Mutating a Minibinder Against Phosphopantetheine Adenylyltransferase

The binder covered a surface of phosphopantetheine adenylyltransferase made of loops and neighboring helices, where nonpolar side chains lay among charged ones. All structures and binding effects here were computed, not measured, and may be mistaken.

Target: MAIAIYPGSFDPITNGHIDVLDRASKIFERVIVVVLANTSKNCLFSMEDRLEMIEEAVKSYPNVAIDSYRGLTAHYAEQHGANLLIRGLRAVSDFDAELRIALTNKKLNPSLETIFLMTSPEYLFLSSSTVKEIASMGGCTGGMVPVAIEERLRIKYQREE

Starting binder: MTPKELVDFIIELGKKFGLPHLEAEAQKVQTMAENGLISDEQLEKIAKQVKKVAESLEKRRKQ

The two are predicted to dock like this:
Amino acid sequence: MAIAIYPGSFDPITNGHIDVLDRASKIFERVIVVVLANTSKNCLFSMEDRLEMIEEAVKSYPNVAIDSYRGLTAHYAEQHGANLLIRGLRAVSDFDAELRIALTNKKLNPSLETIFLMTSPEYLFLSSSTVKEIASMGGCTGGMVPVAIEERLRIKYQREE
Amino acid sequence: MTPKELVDFIIELGKKFGLPHLEAEAQKVQTMAENGLISDEQLEKIAKQVKKVAESLEKRRKQ
């Protein structure tokens, strides 16, 4: 049984993340979406909110589970018997950073293999940072995130007038 | 819209509304197009998305 983990901050989950997850769910018997508690960065959404948004996005996938973790992804994988780590790649320019992460994780957990799934080109510019930036200016985020998350972004950046 | 036109549009949109993350994404589109890694159909999908963002920001600004 191949258990894969898909780690990230997911602040919020985007259609780019869902694109990768959808393909991973068809390849692997079980996928665990692991929401990382990133103590070095202020997330827009609380851990509770991020887990809730992901739960709604993945409820139609029977082989997808959600978890949260504070610590190194490689150790989470070891603790849960997961040998596969999924990363999405958007562009060649991201590869150097992703390679360093993969090599570091392999050194920390030699049993862990990193698998890259290429994001469809139409999601090339859909990072959580870009989505939040557009939303903060009152821009439309339709097509970038699930409809329910468009509303959560609007509320988070609520304007009186 | 050509790849160059789209890249220029994204850059100008990012500058106009102060969106450095969006502006930085233009480089990724340029790199992919220069290396023949983006189809015309995919380019049109990106253009449609970026135009929708631009329209929403212009509408907001006028309000």
């Amino acid at each position: 049984m191949a258990i894969a983990i898909y780690p990230g901050s997911f602040d919020p989950i985007t259609n780019g993340h869902i694109d990768v997850l959808d393909r991973a769910s068809k390849i692997f018997e079980r996928v665990i979406v692991v929401v990382l508690a990133n103590t070095s960065k202020n997330c827009l959404f609380s851990m509770e909110d991020r887990l809730e948004m992901i739960e709604e996005a993945v409820k139609s996938y029977p082989n997808v589970a959600i978890d949260s973790y504070r610590g190194l992804t490689a150790h989470y994988a070891e603790q849960h018997g997961a040998n596969l780590l999924i990363r999405g790649l958007r562009a060649v320019s991201d590869f150097d950073a992703e390679l360093r992460i993969a090599l570091t994780n392999k050194k920390l957990n030699p049993s862990l293999e990193t698998i890259f799934l290429m994001t469809s080109p139409e999601y090339l510019f859909l990072s959580s940072s870009t989505v939040k930036e557009i939303a903060s200016m009152g821009g439309c985020t339709g097509g970038m995130v699930p409809v329910a998350i468009e509303e959560r972004l609007r509320i988070k950046y609520q304007r009186e007038e | 819209m050509t790849p160059k036109e789209l890249v220029d549009f994204i850059i100008e949109l990012g500058k106009k509304f102060g969106l450095p993350h969006l502006e930085a994404e233009a480089q990724k589109v340029q790199t992919m197009a220069e290396n023949g890694l983006i189809s015309d159909e995919q380019l049109e999908k990106i253009a449609k998305q970026v135009k929708k963002v631009a329209e929403s920001l212009e509408k907001r600004r006028k309000q």

Each design was compared with the parent sequence, the best one so far. Mutations always refer to the binder.

Design 1. Following His21→Arg, the complex showed improved predicted binding. In the binder's second helix, histidine had touched target Ser129, Thr130 and Glu133. Arginine kept Ser129 and Glu133, including a backbone hydrogen bond to the latter. Its positive charge may have suited the glutamate, but no salt bridge appeared to explain the gain. This became the parent sequence.

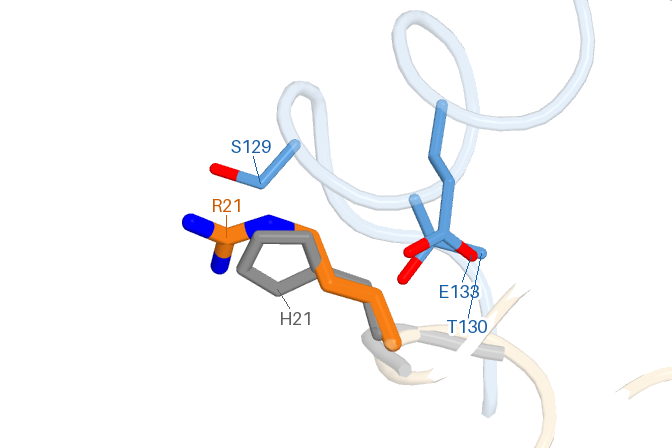
His21→Arg beside target Ser129, Thr130 and Glu133, with the old side chain gray, the new one orange and target residues blue. Throughout, dashed lines are the polar contacts of just the one model drawn; the discussion ignores those that don't recur across predictions.

Design 2. Mutant Arg21→Ile/Glu25→Leu/Val29→Thr/Leu57→Phe had greatly diminished predicted binding and could not be placed reliably on the target. In the parent, Glu25 had formed a salt bridge with target Arg90, which leucine cannot make, and Leu57 had rested against target Met137 and Gly139. No single mutation could be blamed, and all were discarded.

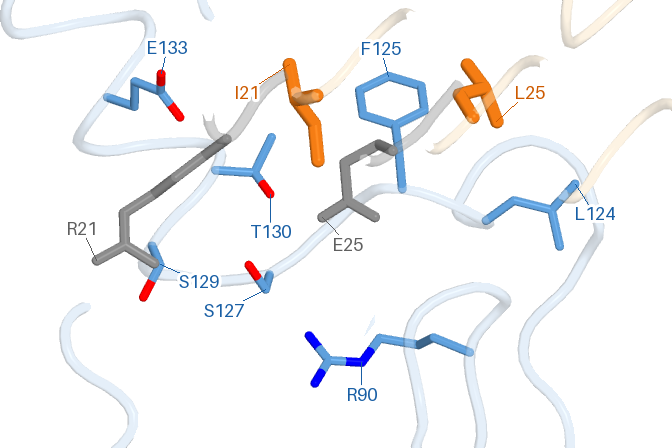
Glu25→Leu and Arg21→Ile near target Arg90, Phe125, Thr130 and Glu133.

Design 3. Where Ile46→Tyr/Lys52→Tyr/Ser56→Trp was made, predicted affinity fell sharply, and the binding geometry became uncertain. In the third helix, Ile46 had lain against target Glu122 and Phe125, and Ser56 had hydrogen-bonded to the backbone of target Cys140. The aromatic rings may have been too bulky for this face. The parent was retained.

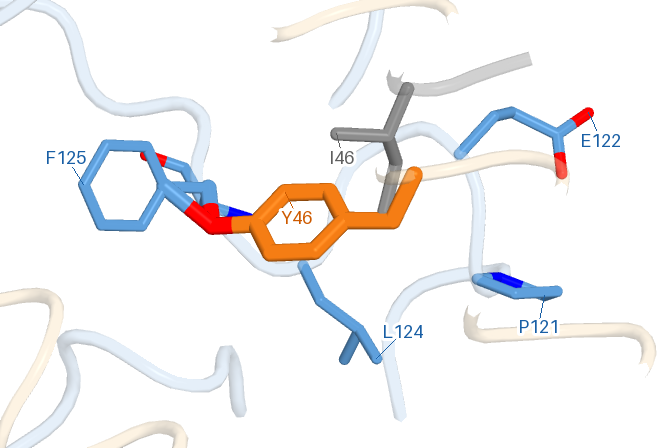
Ile46→Tyr near target Pro121, Glu122, Leu124 and Phe125.

Design 4. Following Ile10→Met/Asn35→Arg, modelled binding improved. Neither original residue had touched the target consistently. Methionine reached from the first helix to target Phe125, a suitable partner for its flexible, nonpolar chain, while arginine met target Val92. Either added reach could have helped, and both mutations were carried forward.

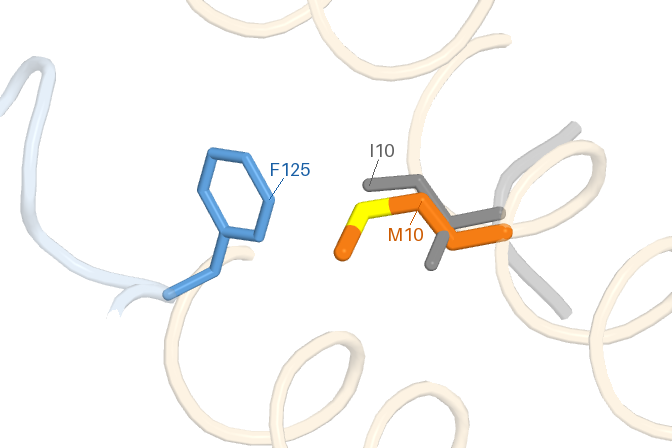
Ile10→Met beside target Phe125.

Design 5. Mutant Leu57→Gln showed much weaker predicted binding. Late in the third helix, leucine had nestled against target Met137 and Gly139. Glutamine hydrogen-bonded to the backbones of both but packed only against Met137, and binder Glu25 and Arg35 also lost contacts. The new bonds apparently could not replace leucine's nonpolar fit, so leucine stayed.

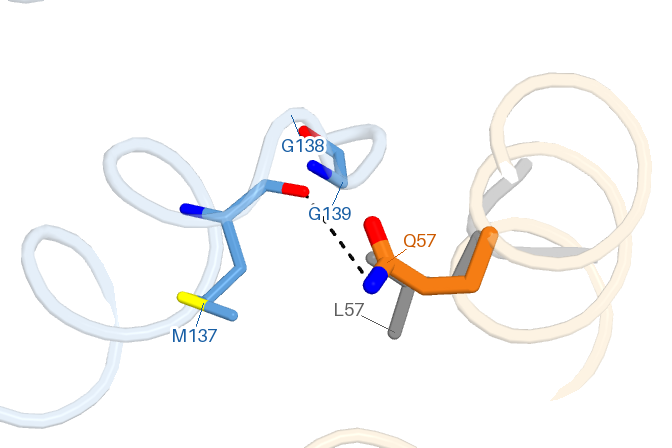
Leu57→Gln beside target Met137, Gly138 and Gly139.

Design 6. Where Arg21→His/Glu25→Leu/Arg35→Asn was made, computed affinity dropped steeply. Histidine added a hydrogen bond to target Glu133, but Asn35 did not hold target Val92. Leu25 touched target Val92 and Phe125 while giving up the Arg90 salt bridge and Thr130 hydrogen bond. Binder Lys28 also lost its salt bridge to target Asp94. The lost charge pairs were a plausible cause, although the reversions confounded this reading. The parent stood.

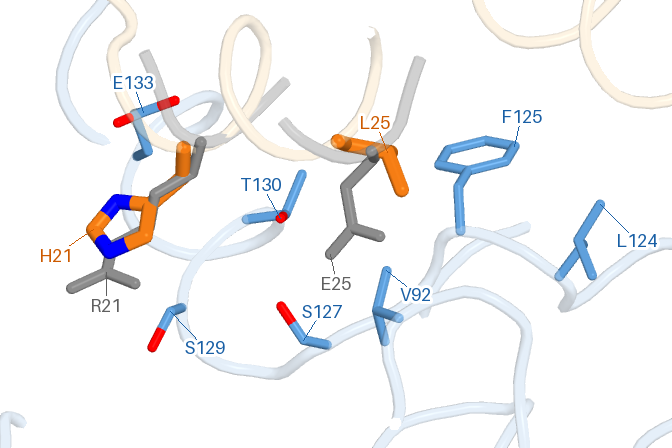
Arg21→His and Glu25→Leu near target Val92, Phe125, Thr130 and Glu133.

Design 7. Following Leu19→Met/Ile46→Ala/Ser56→Asp/Leu57→Ile, predicted binding was severely impaired. Met19 kept leucine's partners, and Ala46 exchanged target Glu122 for Leu124. Asp56 still hydrogen-bonded to target Cys140 but left Gly139, while Ile57 lost target Met137. A looser fit along the third helix may have been responsible. None of these mutations was kept.

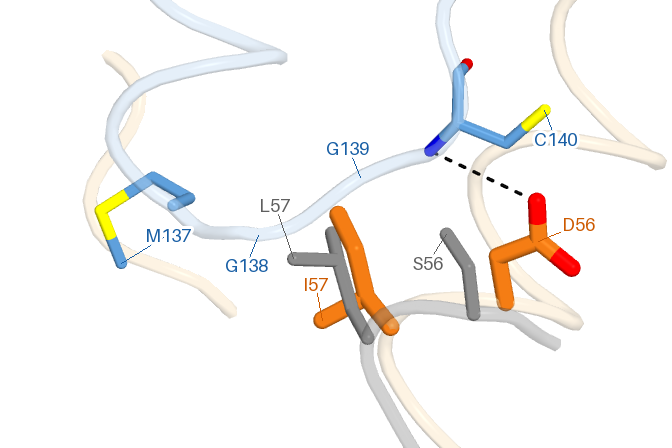
Ser56→Asp and Leu57→Ile beside target Met137, Gly138, Gly139 and Cys140.

Design 8. Mutant Arg60→Lys essentially preserved predicted binding. Near the end of the third helix, arginine had only grazed target Met137, Gly138 and Glu161, whereas lysine settled against Gly138. Exchanging positive residues at the rim seemed to matter little, and arginine remained.

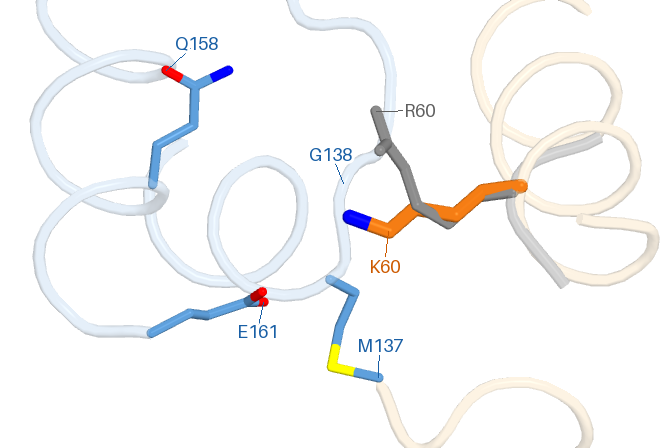
Arg60→Lys near target Met137, Gly138, Gln158 and Glu161.

Design 9. Where Phe17→Tyr/Glu25→Leu was made, expected affinity fell far below the parent's. Either ring at position 17 merely brushed target Met137. Leu25 lay against target Val92, Leu124 and Phe125, but the salt bridges from binder position 25 to Arg90 and from binder Lys28 to Asp94 again disappeared. This implicated the loss of glutamate without isolating it. The pair was discarded.

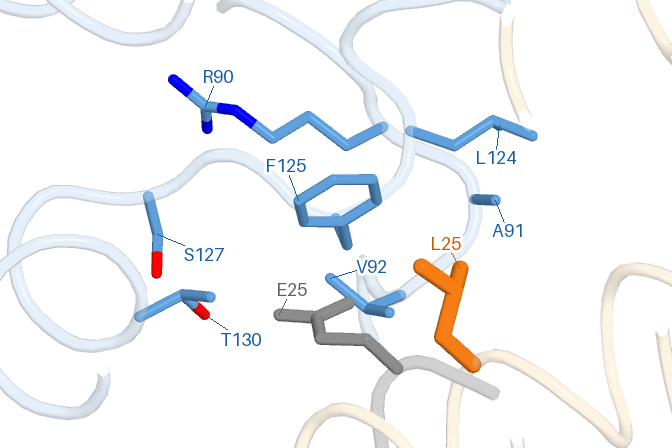
Glu25→Leu near target Arg90, Val92, Leu124, Phe125 and Thr130.

Design 10. Following Leu43→Ala/Lys45→Leu/Gln49→Ile, the complex showed improved predicted binding. Position 43 had no lasting target contact in either form. Leu45 stayed against target Glu122 without lysine's salt bridge. Glutamine at 49 had hydrogen-bonded to the backbone of target Gly142; isoleucine lost that bond, kept Phe125 and reached Met144. Nonpolar packing may have outweighed the polar losses, though no mutation could take sole credit. All three entered the parent sequence.

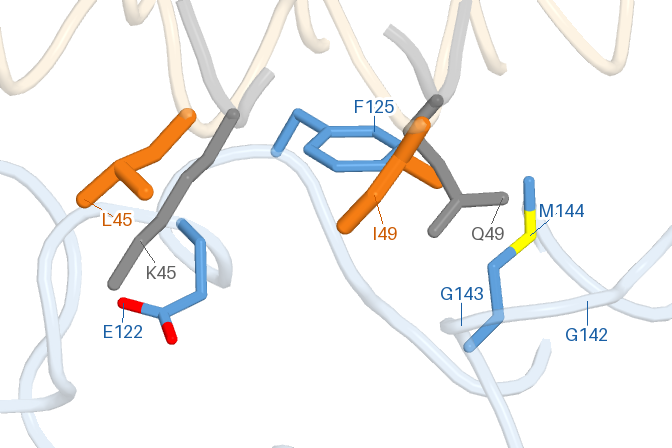
Gln49→Ile and Lys45→Leu near target Glu122, Phe125, Gly142 and Met144.

Design 11. Mutant Arg21→Tyr/Ile46→Leu/Val50→Phe/Lys52→Trp had greatly diminished computed binding, with no dependable bound arrangement. Binder Ile46 and Val50 had both abutted target Phe125, and Arg21 had met target Ser129 and Glu133. Larger or differently branched side chains might have crowded these sites. The parent was unchanged.

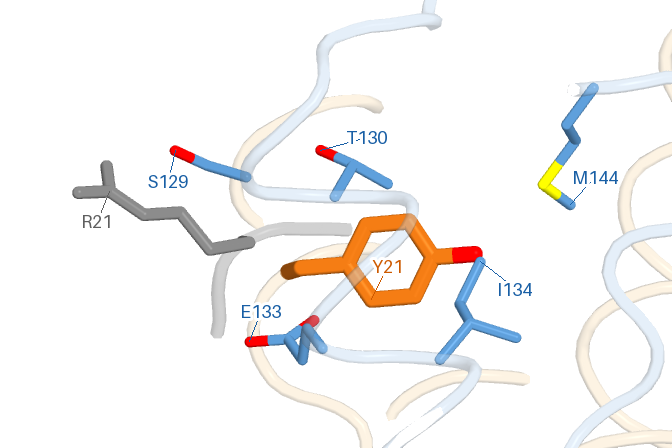
Arg21→Tyr, overlaid on the parent's pose, near target Ser129, Thr130, Glu133 and Ile134.

Design 12. Where Glu25→Met was made, predicted affinity slipped. Methionine spread across target Val92, Phe125, Leu126, Ser127 and Thr130 but could not form the Arg90 salt bridge. This single mutation suggested that charge pairing was worth more here than broader packing, in agreement with the Leu25 designs. Glutamate was retained.

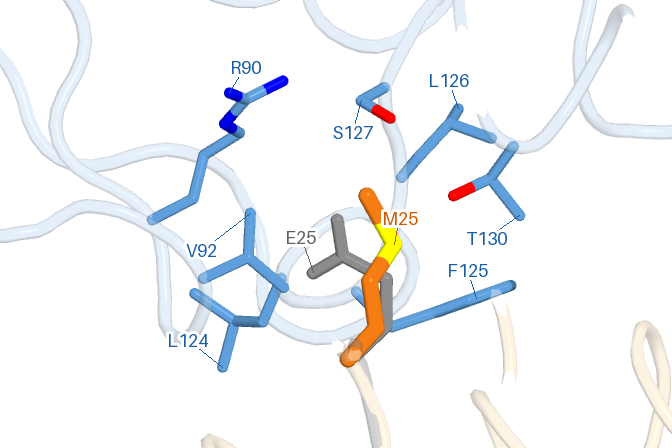
Glu25→Met among target Arg90, Val92, Phe125, Leu126, Ser127 and Thr130.

Design 13. Following Glu34→Asp/Ile38→Leu, modelled binding was about the same. Neither acid at position 34 engaged the target steadily. In the loop before the third helix, Ile38 had rested on target Leu124, which leucine only skimmed. That contact appeared dispensable, but the pair was not adopted.

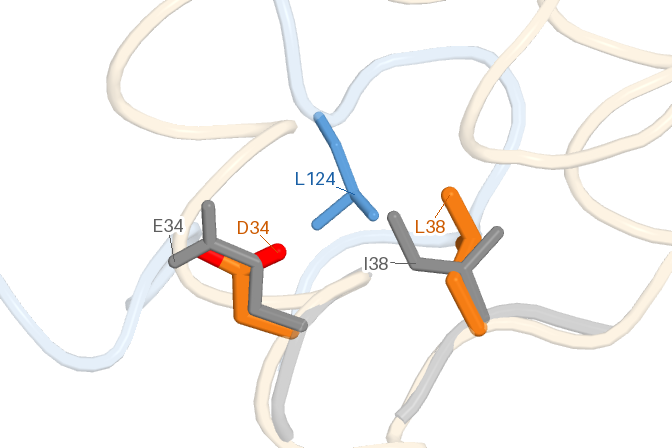
Ile38→Leu and Glu34→Asp, shown with target Leu124.

Design 14. Mutant Arg60→Lys, now made in the newer parent, again left predicted binding roughly preserved. Both side chains lay against target Gly138, so they seemed interchangeable. Arginine stayed.

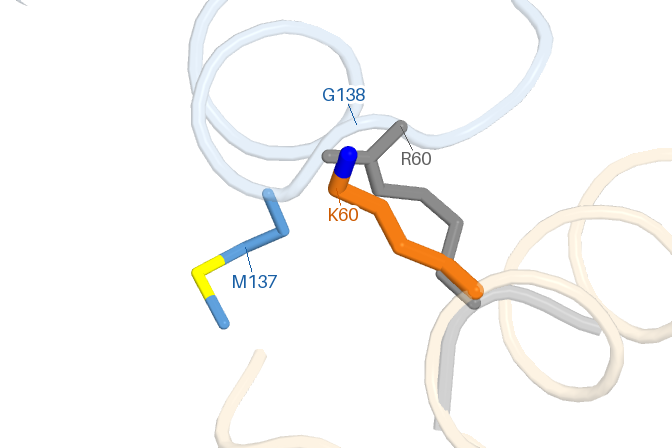
Arg60→Lys beside target Met137 and Gly138.

Design 15. Where Val29→Leu/Gln30→Glu/Ile38→Leu/Gln42→Asp was made, predicted affinity climbed. Val29 had scarcely reached target Phe125, whereas the longer leucine packed against target Leu124 as the contact from position 38 receded. Asp42 kept glutamine's contact with target Pro121, and position 30 stayed clear of the target. The nonpolar contact of Leu29 was a plausible contributor, but was not tested alone. The set was carried forward.

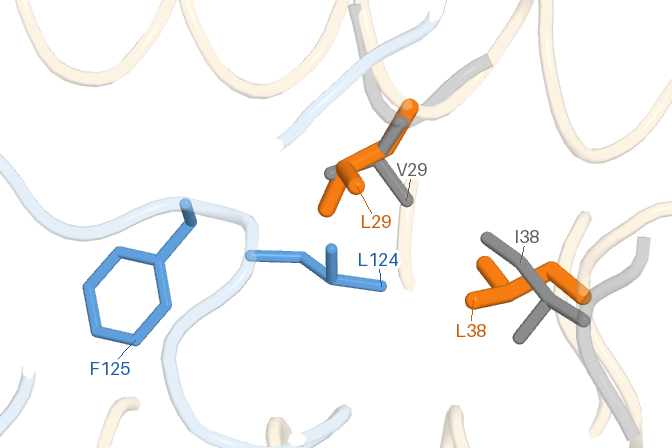
Val29→Leu and Ile38→Leu near target Leu124 and Phe125.

Design 16. Following Met32→Ile/Leu38→Glu/Val50→Leu/Arg60→Ser, predicted binding was badly impaired, and no credible complex emerged. Met32 had touched target Ala91, Val50 had touched Phe125, and Arg60 had lain against Gly138, near the like charge of Arg159. Reshaped nonpolar side chains, or a new charge near target Leu124, could have disturbed the fit, but the cause remained unresolved. The parent was retained.

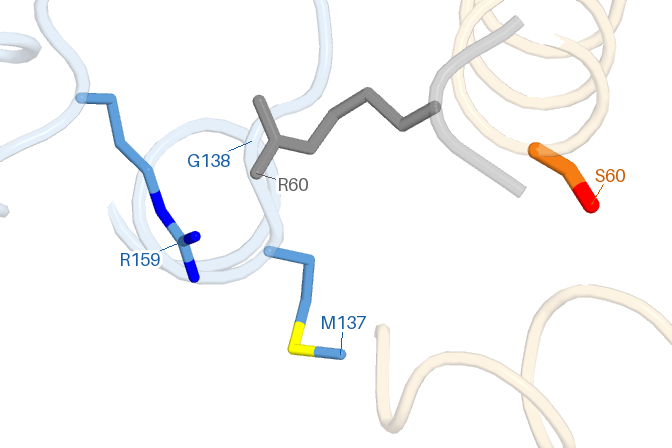
Arg60→Ser, overlaid on the parent's pose, near target Met137, Gly138 and Arg159.

The best overall was design 15, which combined its own mutations with those of designs 1, 4 and 10. It was predicted to bind far better than the starting binder, through a confidently modelled interface.

Final binder: MTPKELVDFMIELGKKFGLPRLEAEAQKLETMAERGLLSDEDAELIAKIVKKVAESLEKRRKQ

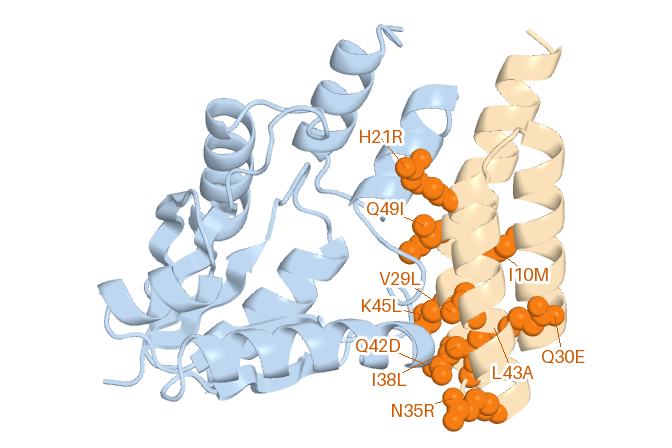
The final complex, with the target pale blue, the binder pale orange and side chains that differ from the start as orange spheres.

The predictions favored a nonpolar cluster around target Phe125, supplied by binder Met10, Leu22, Ile46, Ile49 and Val50, with Leu29 against target Leu124. Beside it, they favored an acid at binder position 25 for target Arg90, accompanied by Lys28 pairing with target Asp94. Arginine was preferred to histidine at position 21, next to target Glu133. Along the third helix, the favored designs kept a small serine at 56 bonded to the backbone of target Cys140, and leucine at 57 against target Met137 and Gly139. Position 60 accepted either arginine or lysine.

The clearest changes to avoid were a nonpolar replacement for Glu25 and glutamine in place of Leu57. Combinations that put several aromatic rings on the binding face were also disfavored, although their individual effects remained unknown.